# Reading a minibinder's interface with a cyclase

A tryptophan, with a second one right beside it in the sequence, is the most distinctive residue of this largely hydrophobic site on the target, a cyclase. The trials below compared variants of a 64-residue helical minibinder against it. Every structure and binding effect described here was predicted by computation rather than measured.

Target sequence, possibly one domain of the protein: MTVEFERRTTLPTTPERAFDVSLDVDLHLESFKDSEESIVGGVTSGEMALGDTVTWRARHFGIWWTMTSTITEYERPHRFVDEQKKGPFKSFRHVHVFESLDDGSTLMIDSVEFAAPLGVLGRIAEKVALERYLPRLIELRNAELTRFFASPGGAA

Starting binder: NEEIEYYINFLQFMIQLLSHIIYEAEEELKTDRPPKEMKKTKKLLKIFKILKKAFEKALKKLQQ

The predicted pose of the binder on its target:
């Protein structure tokens, strides 16, 4: 049994740009300076591809995150999937979809599916805390992406 | 072993998360808020502290 949530964000850019920037570890680190993010393993520069791993250490809302993720599905520029290989969850899967809109912008759809370990205690943690805070983390990341693409460098 | 590290990682993460949630709730109680909202926040704060202690106890057992 898993918990699921979805967020939809309109980005003022093309699907190709949105897709590529979402996978570019250098642009991610540059754009999200206030998040205190660093890479402690795996791919350390450039764009992630199918099968690549990255171990992220970051601070959001005063909480340190360490997670090793891998790209498990890759269909440029429309869709990619990253999944936890090592980290705090029993499972964590994040589907990224990019759809063209009529005005030349992109609808980015983030679908997250996760499960906590430890049986009943994990279920309680999902209901009380995780279902509330994980979507906020995705919203924060998506606001940072929106800000990136609204800037002169991002709009190119 | 990998399974025990996995549970330790989750418990450590949850303790951090709950600590942050508790901090935010306590800061909200310092502001002038409607009595009904303050009562709700205090009730939630109690629940978060109980859950945090449960995770701390579980972590301690795994590290013995």
């Amino acid at each position: 049994m898993t918990v699921e949530f979805e967020r939809r964000t309109t980005l003022p850019t093309t699907p190709e740009r949105a897709f590529d920037v979402s996978l570019d570890v250098d642009l991610h680190l540059e754009s999200f300076k206030d998040s205190e993010e660093s890479i402690v393993g795996g791919v350390t520069s450039g764009e992630m591809a199918l099968g690549d791993t990255v171990t992220w250490r970051a601070r959001h809302f005063g909480i340190w995150w360490t997670m090793t993720s891998t790209i498990t599905e890759y269909e440029r520029p429309h869709r990619f999937v990253d999944e936890q290989k090592k980290g705090p969850f029993k499972s964590f899967r994040h589907v990224h979809v990019f759809e063209s809109l009529d005005d030349g912008s992109t609808l980015m759809i983030d679908s997250v599916e996760f499960a906590a370990p430890l049986g009943v205690l994990g279920r309680i943690a999902e209901k009380v805390a995780l279902e509330r805070y994980l979507p906020r983390l995705i919203e924060l990341r998506n606001a940072e992406l929106t800000r990136f693409f609204a800037s002169p460098g991002g709009a190119a | 072993n990998e399974e025990i590290e996995y549970y330790i990682n989750f418990l450590q993460f949850m303790i951090q998360l709950l600590s942050h949630i508790i901090y935010e709730a306590e800061e909200e109680l310092k502001t002038d808020r409607p009595p009904k909202e303050m009562k709700k926040t205090k009730k939630l704060l109690k629940i978060f502290k109980i859950l945090k202690k449960a995770f701390e106890k579980a972590l301690k057992k795994l590290q013995q």

All mutations were in the binder. Each trial was made from and compared with the baseline, the best design up to that point.

## 1. F13Y

F13Y added a hydroxyl to a ring in helix 1. The model could not place the starting binder reliably, so F13's contacts were unknown. The variant scored below the baseline. Its placement was also uncertain, leaving no structural explanation.

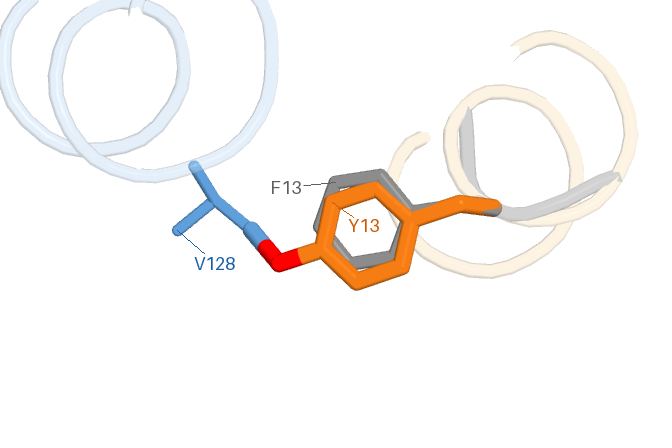
F13Y near target V128, with the old binder laid onto the new pose (old side chain gray, new one orange, target residues blue). These views use one predicted model apiece and draw its polar contacts as dashes; the text counts only contacts that most of the models share.

## 2. L11K and F13M

L11K introduced a positive charge, and F13M replaced a ring with a flexible chain. Neither old residue had assignable contacts. The pair brought a predicted loss. No dependable complex emerged, and the two effects could not be separated.

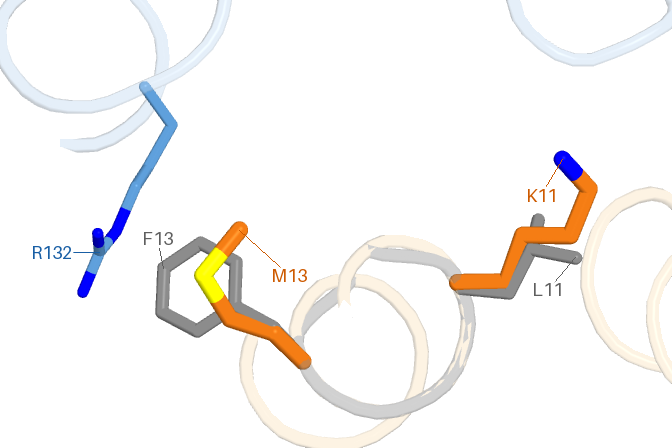
L11K and F13M with target R132, the old binder overlaid on the new pose.

## 3. F10L

F10L put a smaller hydrophobic side chain at a helix 1 position whose partners were unknown. By the model, this variant was less likely to bind. With its position unresolved, the cause stayed unclear, and the start remained the baseline.

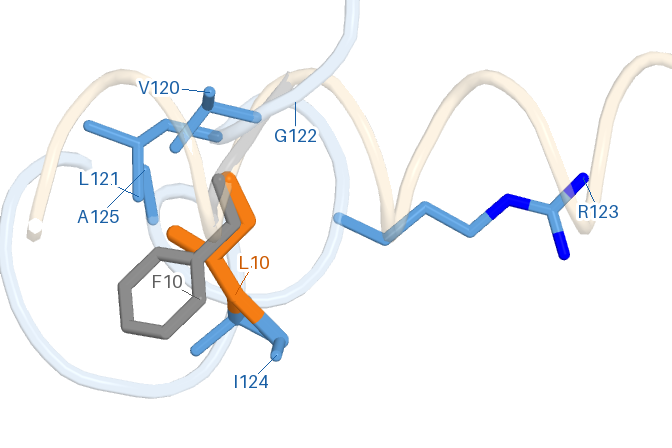
F10L beside target residues V120 to A125, the old binder overlaid on the new pose.

## 4. Y6T

Y6T exchanged a bulky tyrosine early in helix 1, again without known contacts, for threonine. The result was a large predicted gain, and Y6T was carried forward. The binder now took a well-defined position, with T6 against P117 in a target loop. Perhaps the smaller residue let the helix settle where tyrosine had crowded it.

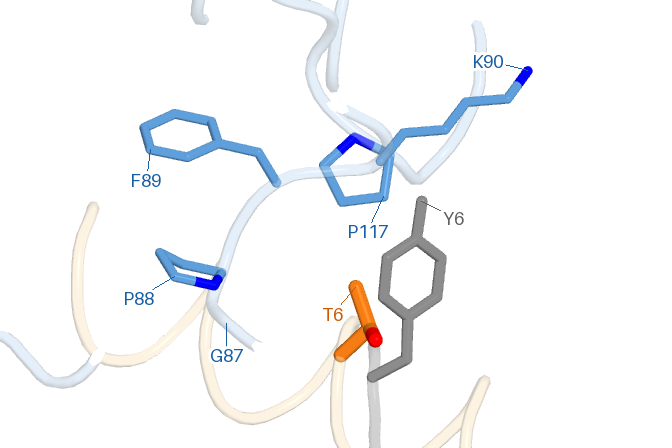
Y6T with target G87, P88, F89, K90 and P117.

## 5. E24D

E24D shortened an acidic helix 1 residue that made no lasting contact with the target. The variant scored about level with the baseline and was not kept. D24 had no steady partner either, so length probably mattered little here.

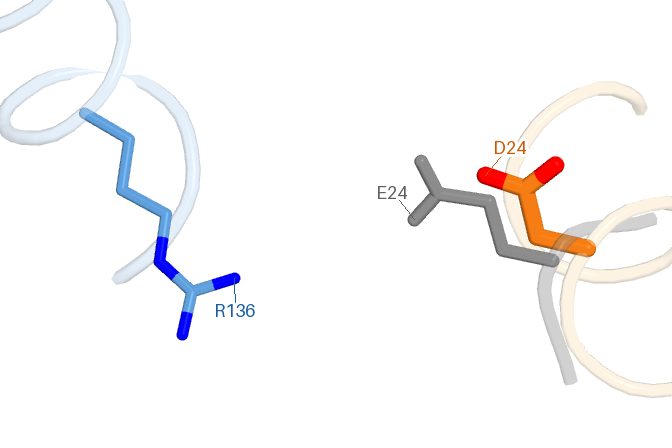
E24D with target R136.

## 6. F13Y

F13Y was now tested alongside T6, in a baseline where F13 rested against the target's strand residues I63 and W65. It proved far inferior by the score, and the model could no longer place the binder. The hydroxyl may have been too bulky or too polar for this hydrophobic surface.

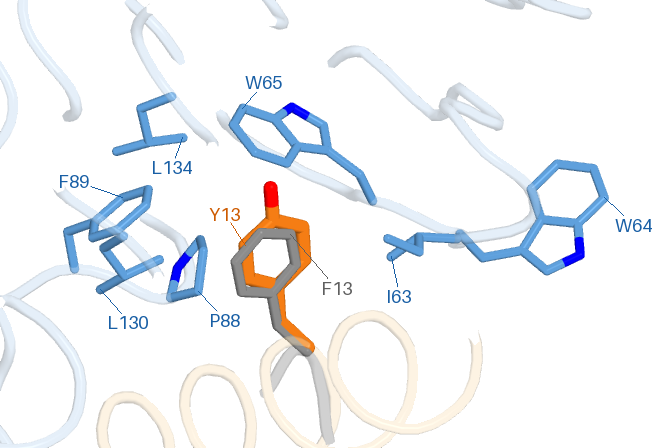
F13Y overlaid on the earlier design's pose, among target I63, W65, P88, F89 and L130.

## 7. M14V

M14V shortened a helix 1 methionine that reached A125 and L130 in the target's helical region. The variant scored below the baseline. V14 retained only A125. Elsewhere, binder F10 gained target G122 and binder F13 gained target Y133, while binder T6 and I21 lost target P117 and Y133, respectively. Valine probably lacked the necessary reach, and its beta branching also suits helices less well.

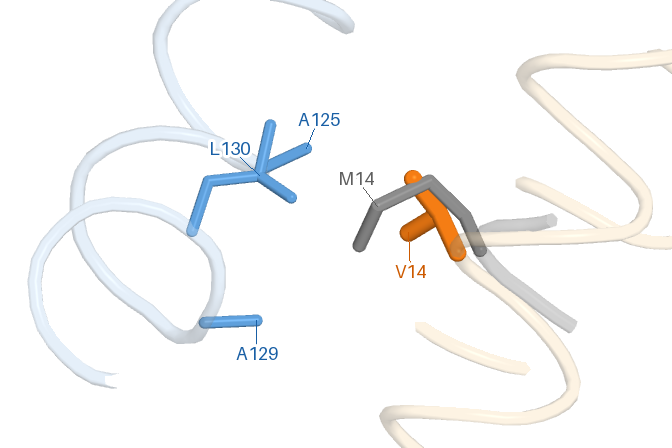
M14V with target A125, A129 and L130.

## 8. L17I

L17I moved the branch point of a helix 1 side chain lying against target I63 and Y133. A predicted loss followed. I17 kept both partners and binder F13 added target F89, so the contacts did not explain the result. Branching next to the backbone may have fitted the helix less comfortably.

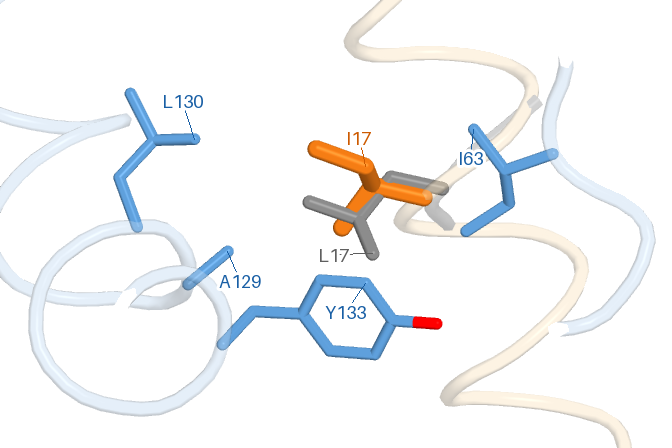
L17I with target I63, A129, L130 and Y133.

## 9. F10D

F10D substituted an acid for a ring nestled among target P88, A116, P117, L118, A125 and L130. The model rated the variant far less likely to bind and found no reliable arrangement for it. Aspartate would presumably leave this apolar pocket underfilled while burying a charge.

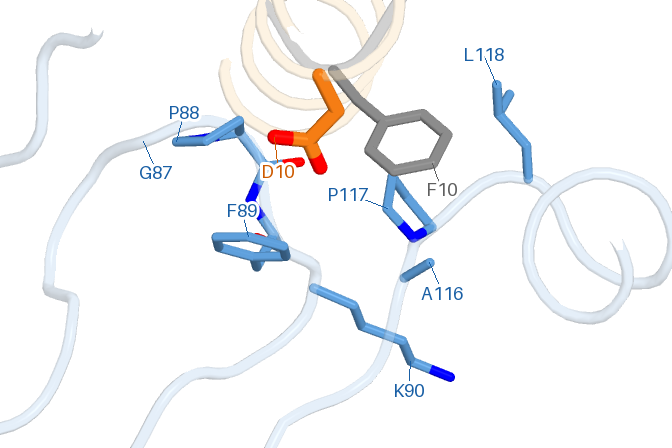
F10D overlaid on the earlier design's pose, with target P88, F89, A116, P117 and L118.

## 10. Q16K

Q16K replaced a helix 1 glutamine that touched target I63 and hydrogen-bonded to the backbone of target W64. The variant was inferior by the score. K16 still met I63 but lacked the hydrogen bond, suggesting that the amide's link to the strand had been useful.

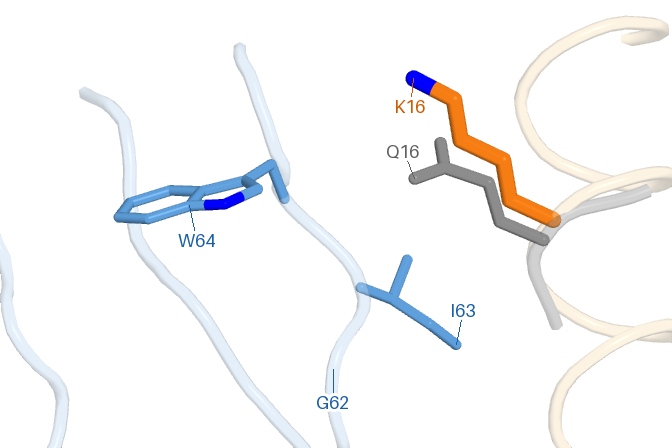
Q16K with target G62, I63 and W64.

## 11. F13M

F13M, this time alone, removed the ring that leaned on target I63 and W65. The prediction was essentially unchanged, and F13 stayed. M13 touched target W65, P88 and F89, while binder F10 added target G122. A flexible apolar chain could apparently substitute for the ring by using neighboring surface.

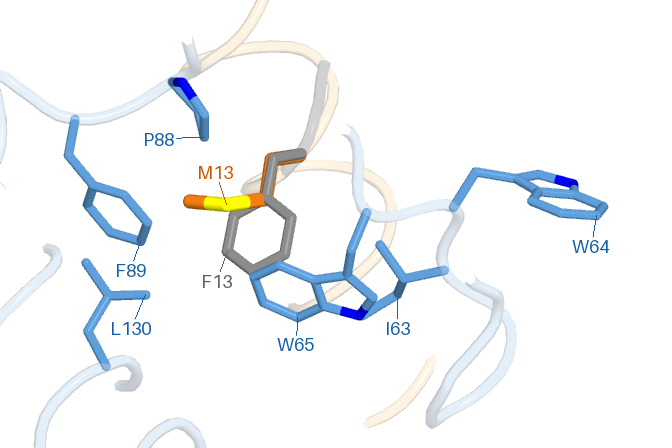
F13M among target I63, W64, W65, P88, F89 and L130.

## 12. L18F

L18F enlarged a helix 1 leucine that had no consistent target partner. This design scored far above the baseline and replaced it. F18 reached target V128. Binder F10 traded target L130 for G122, and target Y133 now met binder F13 instead of binder I21. The larger ring probably bridged a gap to the target's helix, extending the hydrophobic interface.

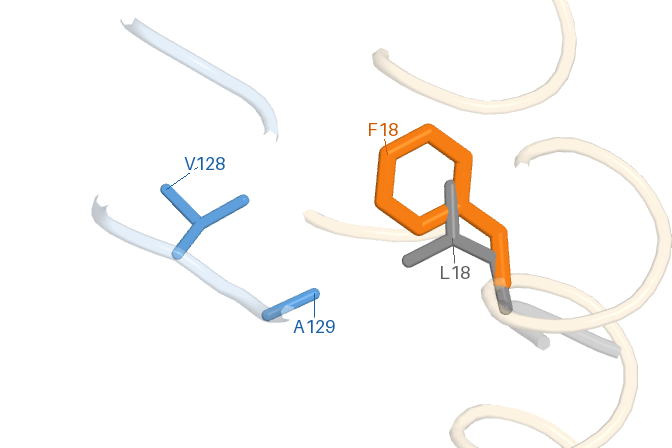
L18F with target V128 and A129.

## 13. F10L

F10L was repeated with T6 and F18 in place. Here F10 lay among target P88, A116, P117, L118, G122 and A125. The predicted loss was large, and the binder's placement became uncertain. Since both leucine and aspartate fared poorly, the pocket seemed to need the ring's size and shape as well as its hydrophobicity.

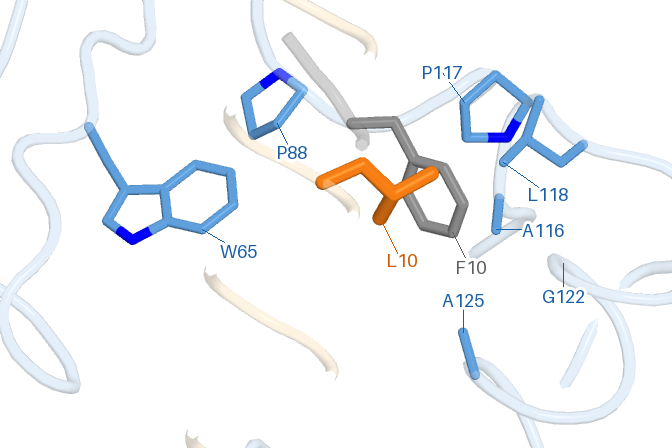
F10L with target W65, P88, A116, P117, L118, G122 and A125.

## 14. Y7A and L11S

Y7A and L11S trimmed side chains one turn apart in helix 1. Y7 had touched target P117 and L118, and L11 had also touched L118. The variant was superior by the score, and both mutations entered the baseline.

A7 stayed against target L118, which S11 only grazed. Binder F10 lost L118 but gained target F89 and L130, and binder F18 added target A129. Less bulk beside the loop may have let these rings seat better, though neither mutation could be credited separately.

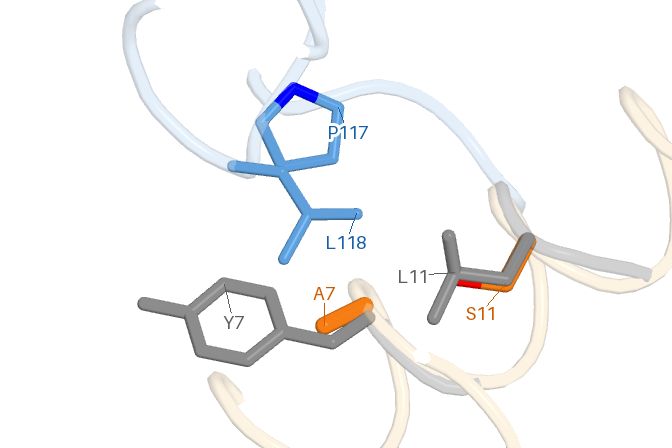
Y7A and L11S with target P117 and L118.

## 15. F13P and F55I

F13P and F55I removed a ring from each binder helix. F13 had contacted target I63, W65, L130 and Y133, while F55 in helix 2 had covered target L118, L121 and A125. Together they scored far below the baseline, with no trustworthy placement. Proline likely disrupted helix 1, since it cannot donate a backbone hydrogen bond, but the smaller residue at 55 may also have contributed.

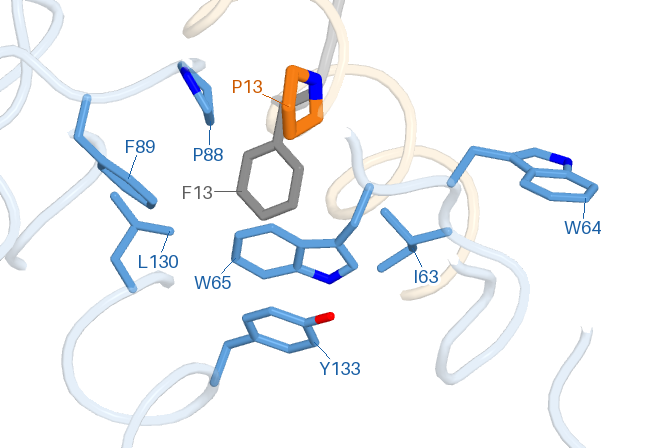
F13P overlaid on the earlier design's pose, with target I63, W65, P88, F89, L130 and Y133.

## 16. L17F

L17F placed a ring where leucine met target I63 and Y133. By the model, binding was about as likely as before, so L17 stayed. F17 kept those partners and added target A129. Binder A54 gained target L121, while binder F13 lost target L130. The position apparently had room for a ring, with the shifts in packing roughly cancelling.

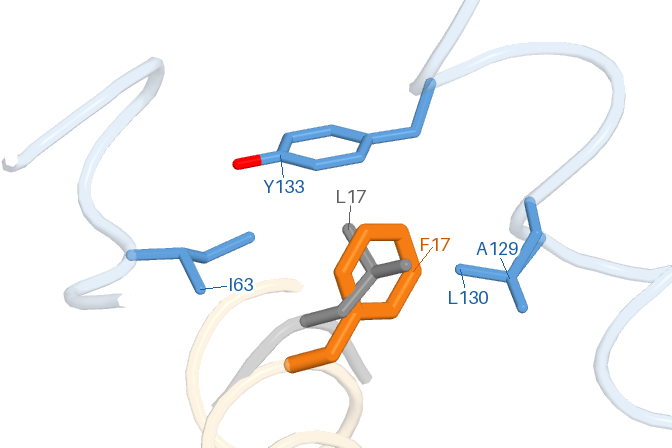
L17F with target I63, A129, L130 and Y133.

## 17. M14Y

M14Y put a rigid, hydroxyl-bearing ring in place of the methionine against target A125 and L130. This brought a large predicted loss, and the model no longer settled on a complex. Taken with M14V, it suggested a confined space that valine underfilled and tyrosine overcrowded.

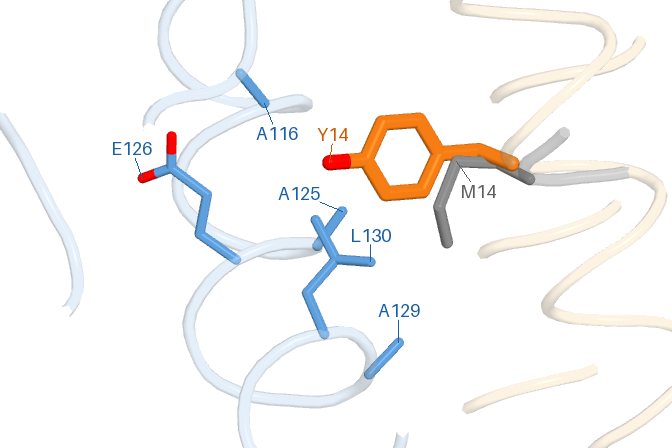
M14Y with target A116, A125, E126, A129 and L130.

## The best design

The best variant in the series came from trial 14 and carried Y6T, Y7A, L11S and L18F. It scored far above the start, and its interface was predicted with confidence.

Final binder: NEEIETAINFSQFMIQLFSHIIYEAEEELKTDRPPKEMKKTKKLLKIFKILKKAFEKALKKLQQ

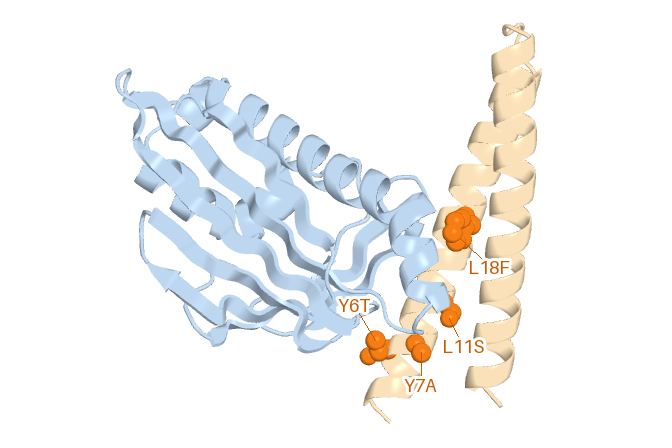
The whole final complex, with the target pale blue, the binder pale orange and side chains that differ from the start as orange spheres.

## What this target wants from a binder

The predictions favored a closely fitted hydrophobic face on binder helix 1. Position 10 called for phenylalanine between the target's loops and helical region, and position 14 for a long, slender methionine. Phenylalanine at 18 extended that face to target V128 and A129. Position 13 accepted phenylalanine or methionine, and 17 accepted leucine or phenylalanine. Near target P117 and L118, small residues were preferred: threonine at 6, and alanine at 7 together with serine at 11.

Glutamine was favored over lysine at binder position 16, probably for its hydrogen bond to the target backbone. In the final model, binder H20 also hydrogen-bonded to the backbone of target F61, and binder E5 formed a salt bridge with target K86. From helix 2, binder F48, L51 and F55 covered the target's hydrophobic stretch between L118 and V128. These further contacts were not tested individually.

The predictions argued against leucine or aspartate at binder position 10, tyrosine at 13 or 14, and beta-branched replacements at 14 or 17. They also disfavored proline at 13 combined with isoleucine at 55.